Side-chain replacements in a minibinder against a Pyrobaculum protein

A glycine in one of the target's helices, with no side chain of its own, lies where a leucine-rich patch meets a run of arginines and lysines. The target is a CobQ/CobB/MinD/ParA nucleotide binding domain-containing protein from Pyrobaculum, and a 92-residue minibinder addresses this site mainly through its third helix.

Target sequence: MTKTVAVIGPLGAGKTFIATSLALYLHLASARAVFIDAADKTGARLLKGVVPLAADVSEAREMKAKYAVVDTSIFDTPRADKYVAVLEPADLRHVDVESLERRGYYIVVNKAGALSAWARGWIPFVREVAWSYQRGVHPLLCGSPPLERFRRRIGKILKQIAQWL

Starting binder sequence: MMREVKKLEREFHRIIGSNLSDEEKIRRLKKLLKRAEKLQRKIRKRLAKEEAKGRDTKRYKEVKAAADEIDDLLFLIQLRITALAYKVKAKQ

Predicted complex (target, then binder):
Amino acid sequence: MTKTVAVIGPLGAGKTFIATSLALYLHLASARAVFIDAADKTGARLLKGVVPLAADVSEAREMKAKYAVVDTSIFDTPRADKYVAVLEPADLRHVDVESLERRGYYIVVNKAGALSAWARGWIPFVREVAWSYQRGVHPLLCGSPPLERFRRRIGKILKQIAQWL
Amino acid sequence: MMREVKKLEREFHRIIGSNLSDEEKIRRLKKLLKRAEKLQRKIRKRLAKEEAKGRDTKRYKEVKAAADEIDDLLFLIQLRITALAYKVKAKQ
């Protein structure tokens, strides 16, 4: 049966990057993952022709997907089997990460500096990611050699999320 | 097993850093992907055998590290093939 993964988080935290990257990772690993854009359709545009798209969980099941990765609206958190919460360092002032993890959330801290003590799956800020979005190319698919270390680091984080699922 | 993984990783970097055409890079990366997939299956089979003996052994830890590294390499190979294929299609 299709496992649903909702990617949630505050506006601007990088929710769409994590959601699209996770869908891409799972698709390349299993070839049976789909992406559901329940947000502003940026993720669907970046993944068109790369990762199968579904309109909703019902369609993902009809497609016989093993995973359905849902990029969520900040106004709606759909019911899902698993939740990945994408935060920035500033959000940690107001969020009890340990409480969220006990409730079954996987926490990713995006745009983190050197705050490694609490950063399960943290991702450094990389300006080239924003430039890839403007060009309509998913950042992981940008062929720039300077981004090889970034792609390897992201791949390790995505593998950790996938193993948790 | 890690030596085998590192050999494939060196070949990956040699291909992507070469002056070969995008199309030739794709061709060579697809061959490398098949070799990496075969090695991954070999490593995962050995990992299962070592796990049955216990997860605290030195042997298990060595095979687990190789399994992790081949997984990472496969993802990088697949990403580069996808990116190159997109680039080639855009030129046509």

All structures and outcomes here are computed, and none has been confirmed by experiment. Each mutant is compared with the template, meaning the best design so far.

Q: Will Phe75Ile let the binder engage the target more strongly?

A: No, far less strongly, by prediction. Phe75, in the binder's third helix, rests against that glycine, Gly155, and the target's Tyr25 and Leu28. With isoleucine, no reliable bound arrangement emerges. Its branch next to the backbone may fit this spot poorly.

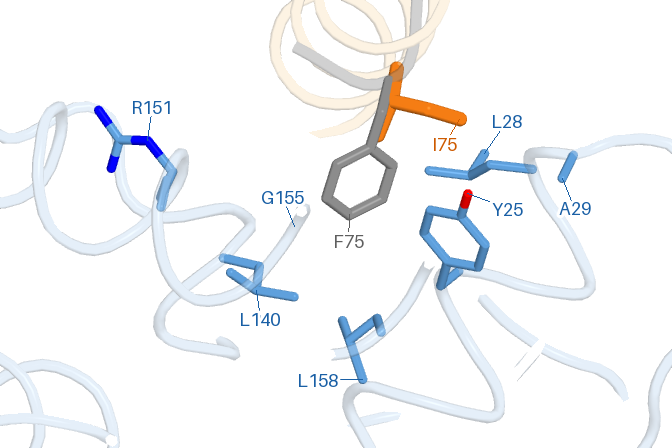
Phe75Ile, with the old side chain gray, the new one orange, and target residues including Tyr25, Leu28 and Gly155 blue. In every panel, a dashed line is a polar contact in that particular model; the text counts only contacts that most of the models share.

Q: How would you describe the impact of Thr82Tyr on binding?

A: Strongly negative, as modelled. Thr82, further along the third helix, touches the target's Leu141, and the mutant cannot be placed with confidence. A tyrosine ring is perhaps too bulky for the space.

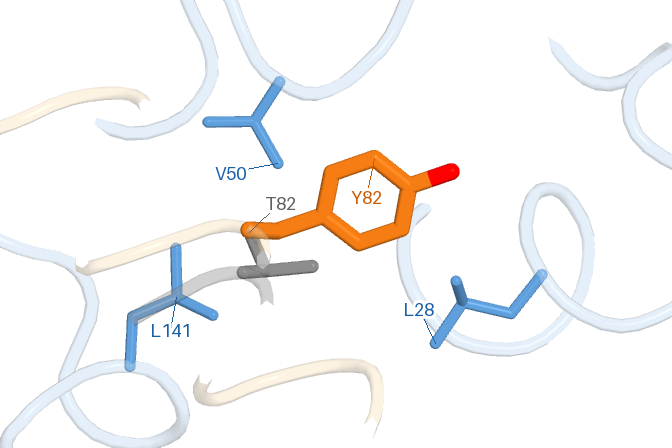
Thr82Tyr beside target residues Leu28, Val50 and Leu141.

Q: In short, what is the expected effect of Ala83Trp?

A: It is expected to diminish binding greatly. The methyl group of the binder's Ala83 also meets target Leu141. Tryptophan leaves the complex uncertain, plausibly because its double ring holds the third helix away from the surface.

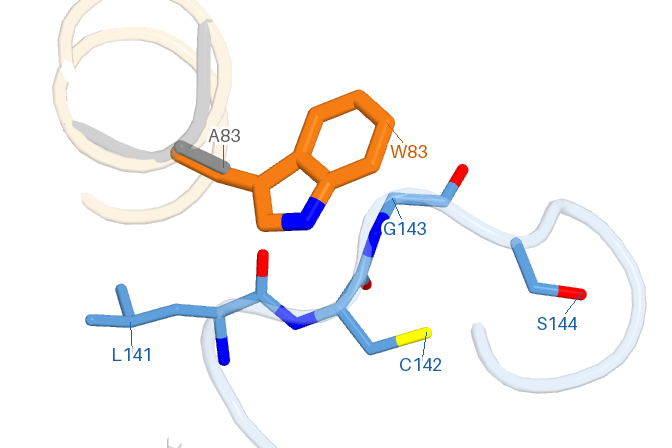
Ala83Trp laid onto the template's pose, near target Leu141, Cys142 and Gly143.

Q: Gln78Tyr: keep or toss, binding-wise?

A: Toss; predicted binding is much worse. From the third helix, Gln78 lies against the target's Leu28 and hydrogen-bonds to its backbone. The mutant yields no dependable pose. A rigid ring probably cannot reproduce the bond made by the flexible amide.

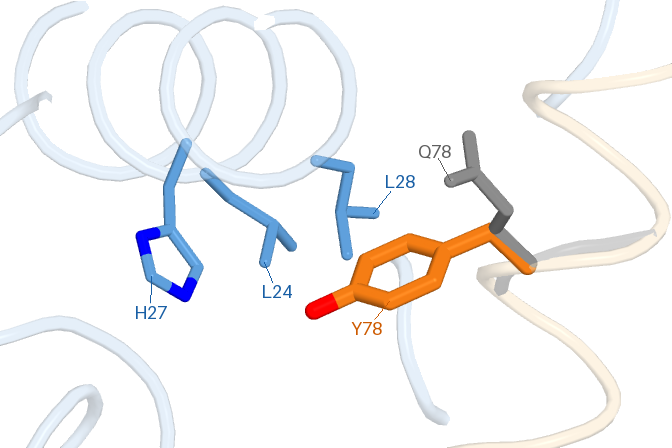
Gln78Tyr overlaid on the template's pose, with target Leu24, His27 and Leu28.

Q: Will the target be bound more or less tightly after Asp72Lys?

A: Far less tightly, the prediction says. Asp72, on the third helix, forms salt bridges with the target's Arg152 and Lys156. Lysine would face both with a like charge, which may be why no convincing complex appears.

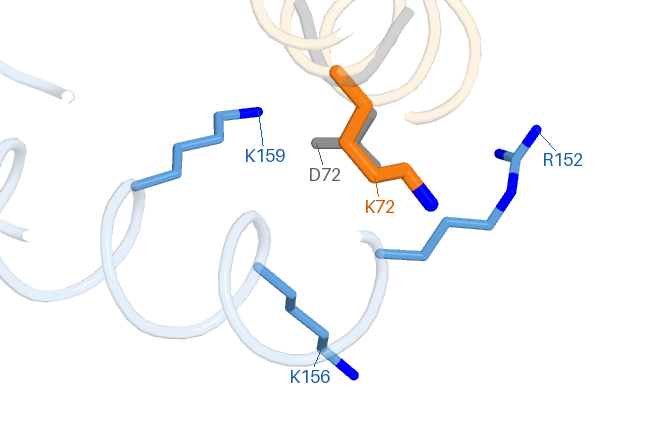
Asp72Lys with target Arg152, Lys156 and Lys159.

Q: Does Phe75Tyr sacrifice binding strength?

A: No, computed strength is about preserved, and the template stays unchanged. The ring still meets target Tyr25 and Gly155, and its new hydroxyl bonds to the backbone of target Arg151. It loses target Leu28, however, while the binder's Leu79 loses touch with Arg151. Gain and losses may cancel.

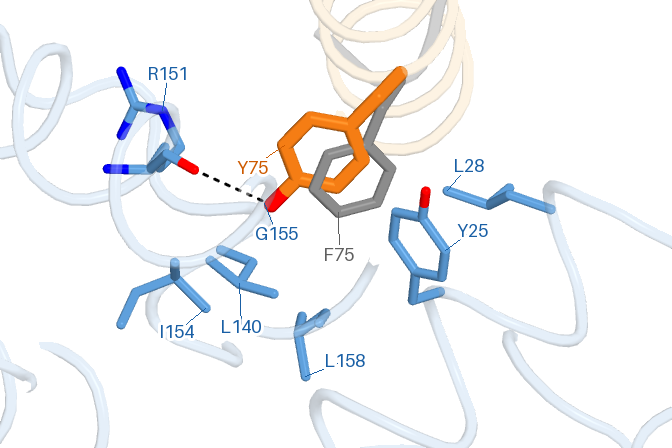
Phe75Tyr among target Tyr25, Leu28, Arg151 and Gly155.

Q: Will Tyr86Leu let the binder engage the target more strongly?

A: Yes, more strongly, as predicted. Tyr86, late in the third helix, has no consistent partner, whereas leucine settles against Val50 in a target loop. The smaller, nonpolar side chain seems to extend the hydrophobic interface. This mutant becomes the template.

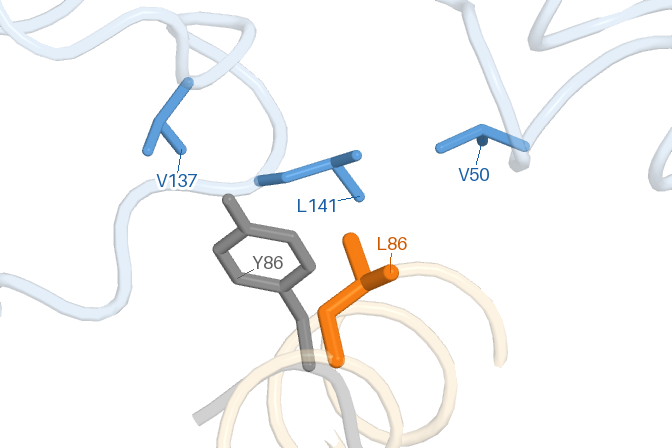
Tyr86Leu near target Val50, Val137 and Leu141.

Q: How would you describe the impact of Phe12Tyr?

A: Positive, by prediction. Phe12, in the binder's first helix, only grazes the target's Glu148. Tyrosine leans on that glutamate and hydrogen-bonds to it, which apparently outweighs the loss of the salt bridge from binder Asp72 to target Arg152. Tyr12 joins Leu86 in the template.

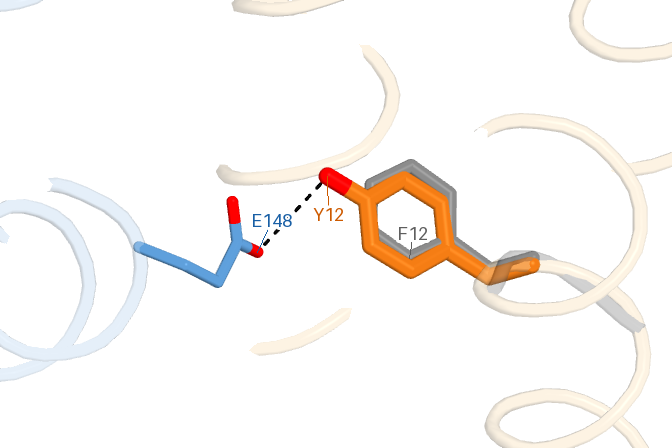
Phe12Tyr beside target Glu148.

Q: Briefly, what is the expected effect of Arg80Asp?

A: It is expected to enhance binding. Arg80, on the third helix, pairs with target Glu148 but sits close to the positive charge of target Arg151. Aspartate forms a salt bridge with Arg151 instead, probably turning repulsion into attraction. Elsewhere in the binder, His13 gains packing and a hydrogen bond with Glu148, Glu9 comes near that same negative charge, and Asp72 stops packing against target Lys156 while keeping their salt bridge. Asp80 is carried forward.

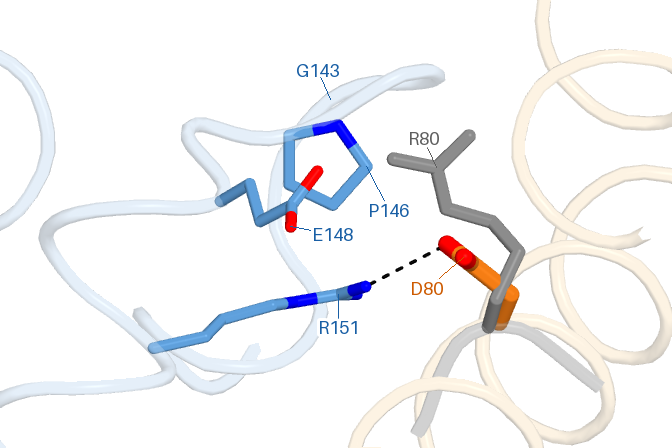
Arg80Asp with target Pro146, Glu148 and Arg151.

Q: Lys91Arg: keep or toss?

A: Either, since modelled binding is essentially unaffected. At the far end of the third helix, neither side chain makes lasting contact with the target. The template retains lysine.

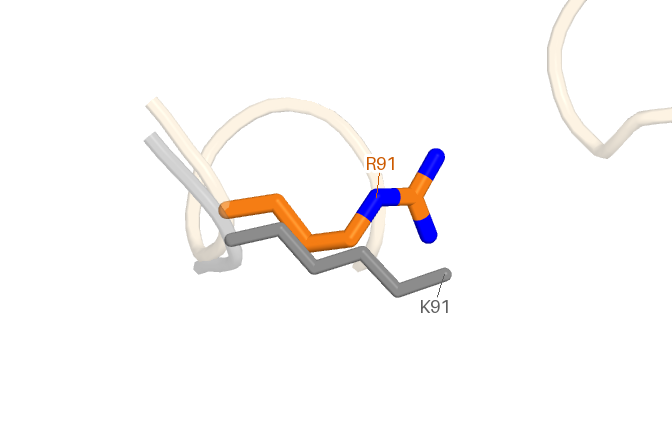
Lys91Arg, with no target residue close enough to draw.

Q: Will the target be bound more or less tightly after Phe75Ile in the current template?

A: Much less tightly, again by prediction. Phe75 now reaches target Leu158 as well as Tyr25, Leu28 and Gly155. Isoleucine holds on to Tyr25 alone, and the binder's Leu79 loses target Leu140. The replacements adopted so far do not make isoleucine acceptable here.

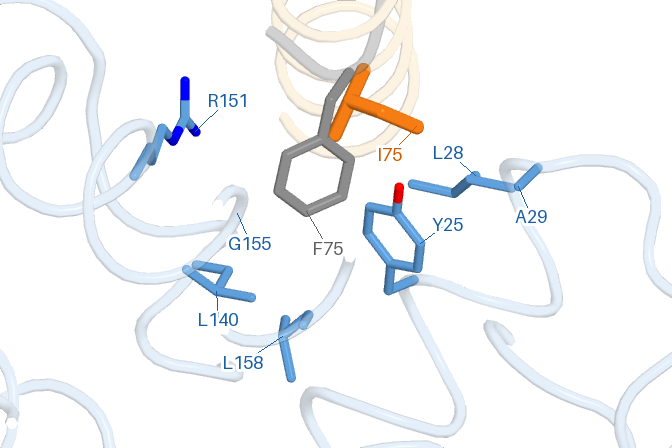
Phe75Ile among target Tyr25, Leu28, Leu140, Gly155 and Leu158.

Q: Does Phe75Leu sacrifice binding strength?

A: No, predicted strength is roughly preserved, though the template keeps Phe75. Like isoleucine, leucine touches only target Tyr25, so its own contacts do not explain the difference. This time, however, binder Leu79 keeps target Leu140, and binder Asp72 regains its bridge to target Arg152. Leucine branches farther from the backbone and may suit the helix and its neighbours better.

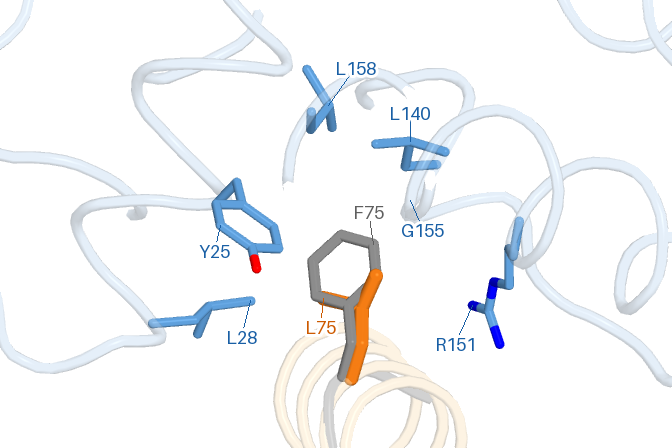
Phe75Leu with target Tyr25, Leu28, Leu140 and Gly155.

Q: Will Leu79Asp let the binder engage the target more strongly?

A: No, it is predicted to engage far less strongly. Leu79 projects from the third helix into the target's Leu24, Leu28, Leu140 and Leu141, and also touches Arg151. With aspartate there is no trustworthy pose, probably because burying a charge among leucines is costly.

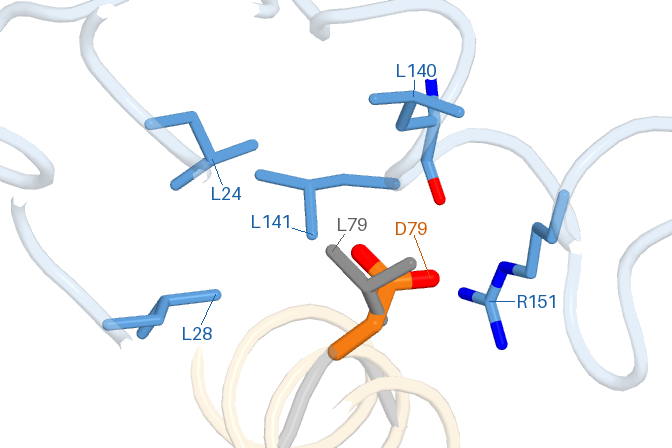
Leu79Asp laid onto the template's pose, amid target Leu24, Leu28, Leu140, Leu141 and Arg151.

Q: How would you describe the impact of Ala83Gly?

A: Negligible, as computed, so alanine stays. Glycine only brushes target Leu141, where alanine packs, and binder Leu79 loses target Leu28. Taken with the tryptophan mutant, this suggests that smallness matters more here than the methyl contact.

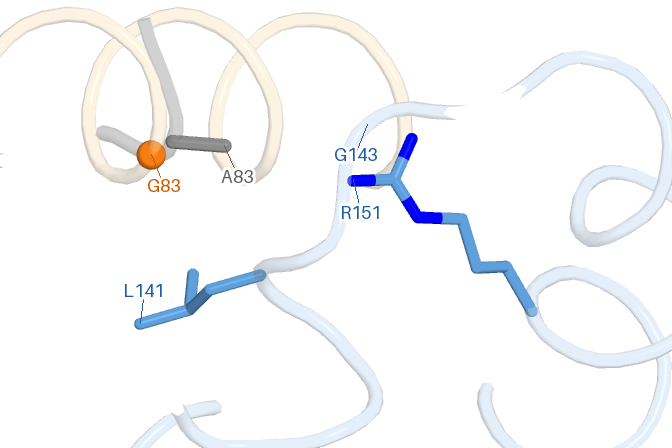
Ala83Gly near target Leu141, Gly143 and Arg151.

Q: What is the expected effect of Lys91Ser?

A: It is expected to have almost no effect. Serine, like lysine, finds no steady partner on the target, so neither length nor charge seems important at this end of the binder. The template is unchanged.

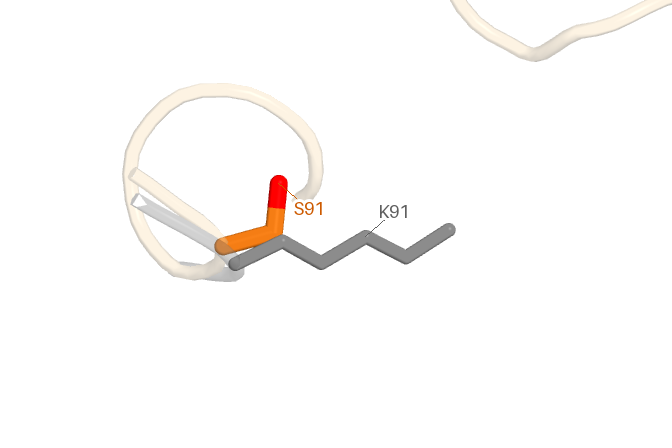
Lys91Ser, with no target residue within drawing range.

Q: His13Tyr: keep or toss, binding-wise?

A: Toss; modelled binding worsens. In the first helix, tyrosine preserves histidine's packing and hydrogen bond with target Glu148 and adds a hydrogen bond to target Arg152. The binder's Glu9 also no longer sits near Glu148. But binder Glu69 loses its salt bridge to Arg152, and binder Leu76 loses contact with Glu148. The larger ring may disturb more than it adds.

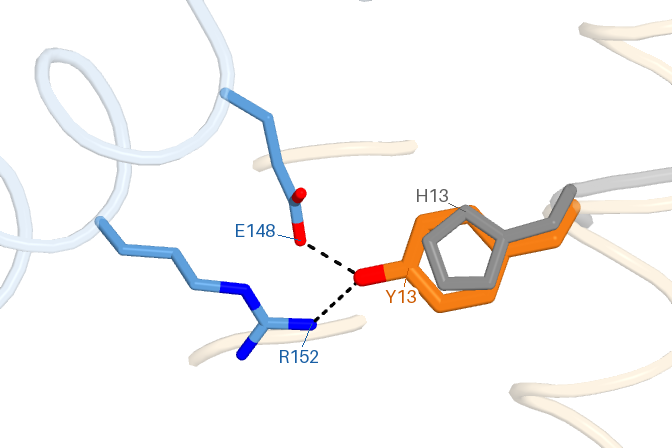
His13Tyr beside target Glu148 and Arg152.

The best design overall carries Phe12Tyr, Arg80Asp and Tyr86Leu. It is predicted to bind far better than the start, and its interface is modelled with confidence.

Final binder sequence: MMREVKKLEREYHRIIGSNLSDEEKIRRLKKLLKRAEKLQRKIRKRLAKEEAKGRDTKRYKEVKAAADEIDDLLFLIQLDITALALKVKAKQ

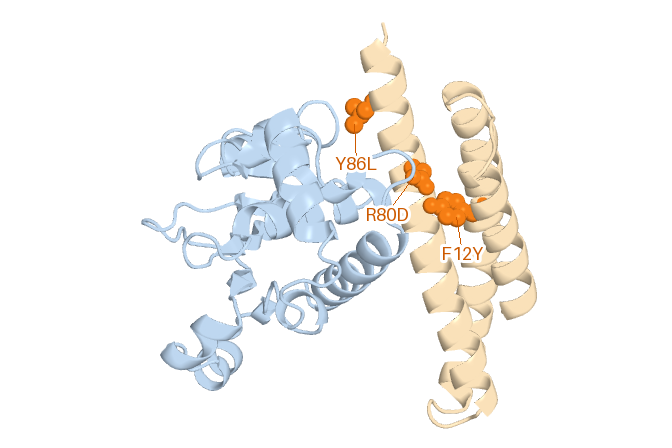
The whole final complex, with the target pale blue, the binder pale orange, and the side chains that differ from the start as orange spheres.

The predictions favor a third helix that lays nonpolar side chains on the target's hydrophobic patch: leucine at binder position 79, phenylalanine at 75 (tyrosine or leucine does about as well), and leucine at 86 to reach target Val50. Beside them, they favor Gln78 with its backbone hydrogen bond and compact residues at 82 and 83.

Along the target's basic edge they favor acids, with binder Asp80 facing Arg151, Asp72 facing Lys156, Glu9 and Glu69 facing Arg152, and Asp68 and Asp71 facing Lys159. Of these positions, only 72 and 80 are tested directly. In the first helix they prefer His13, which bonds to target Glu148, and Tyr12, although its own bond to Glu148 is not among the final contacts. Position 91 appears indifferent. The replacements to avoid are isoleucine at 75, aspartate at 79, lysine at 72, tyrosine at 13, and large aromatic rings at 78, 82 or 83.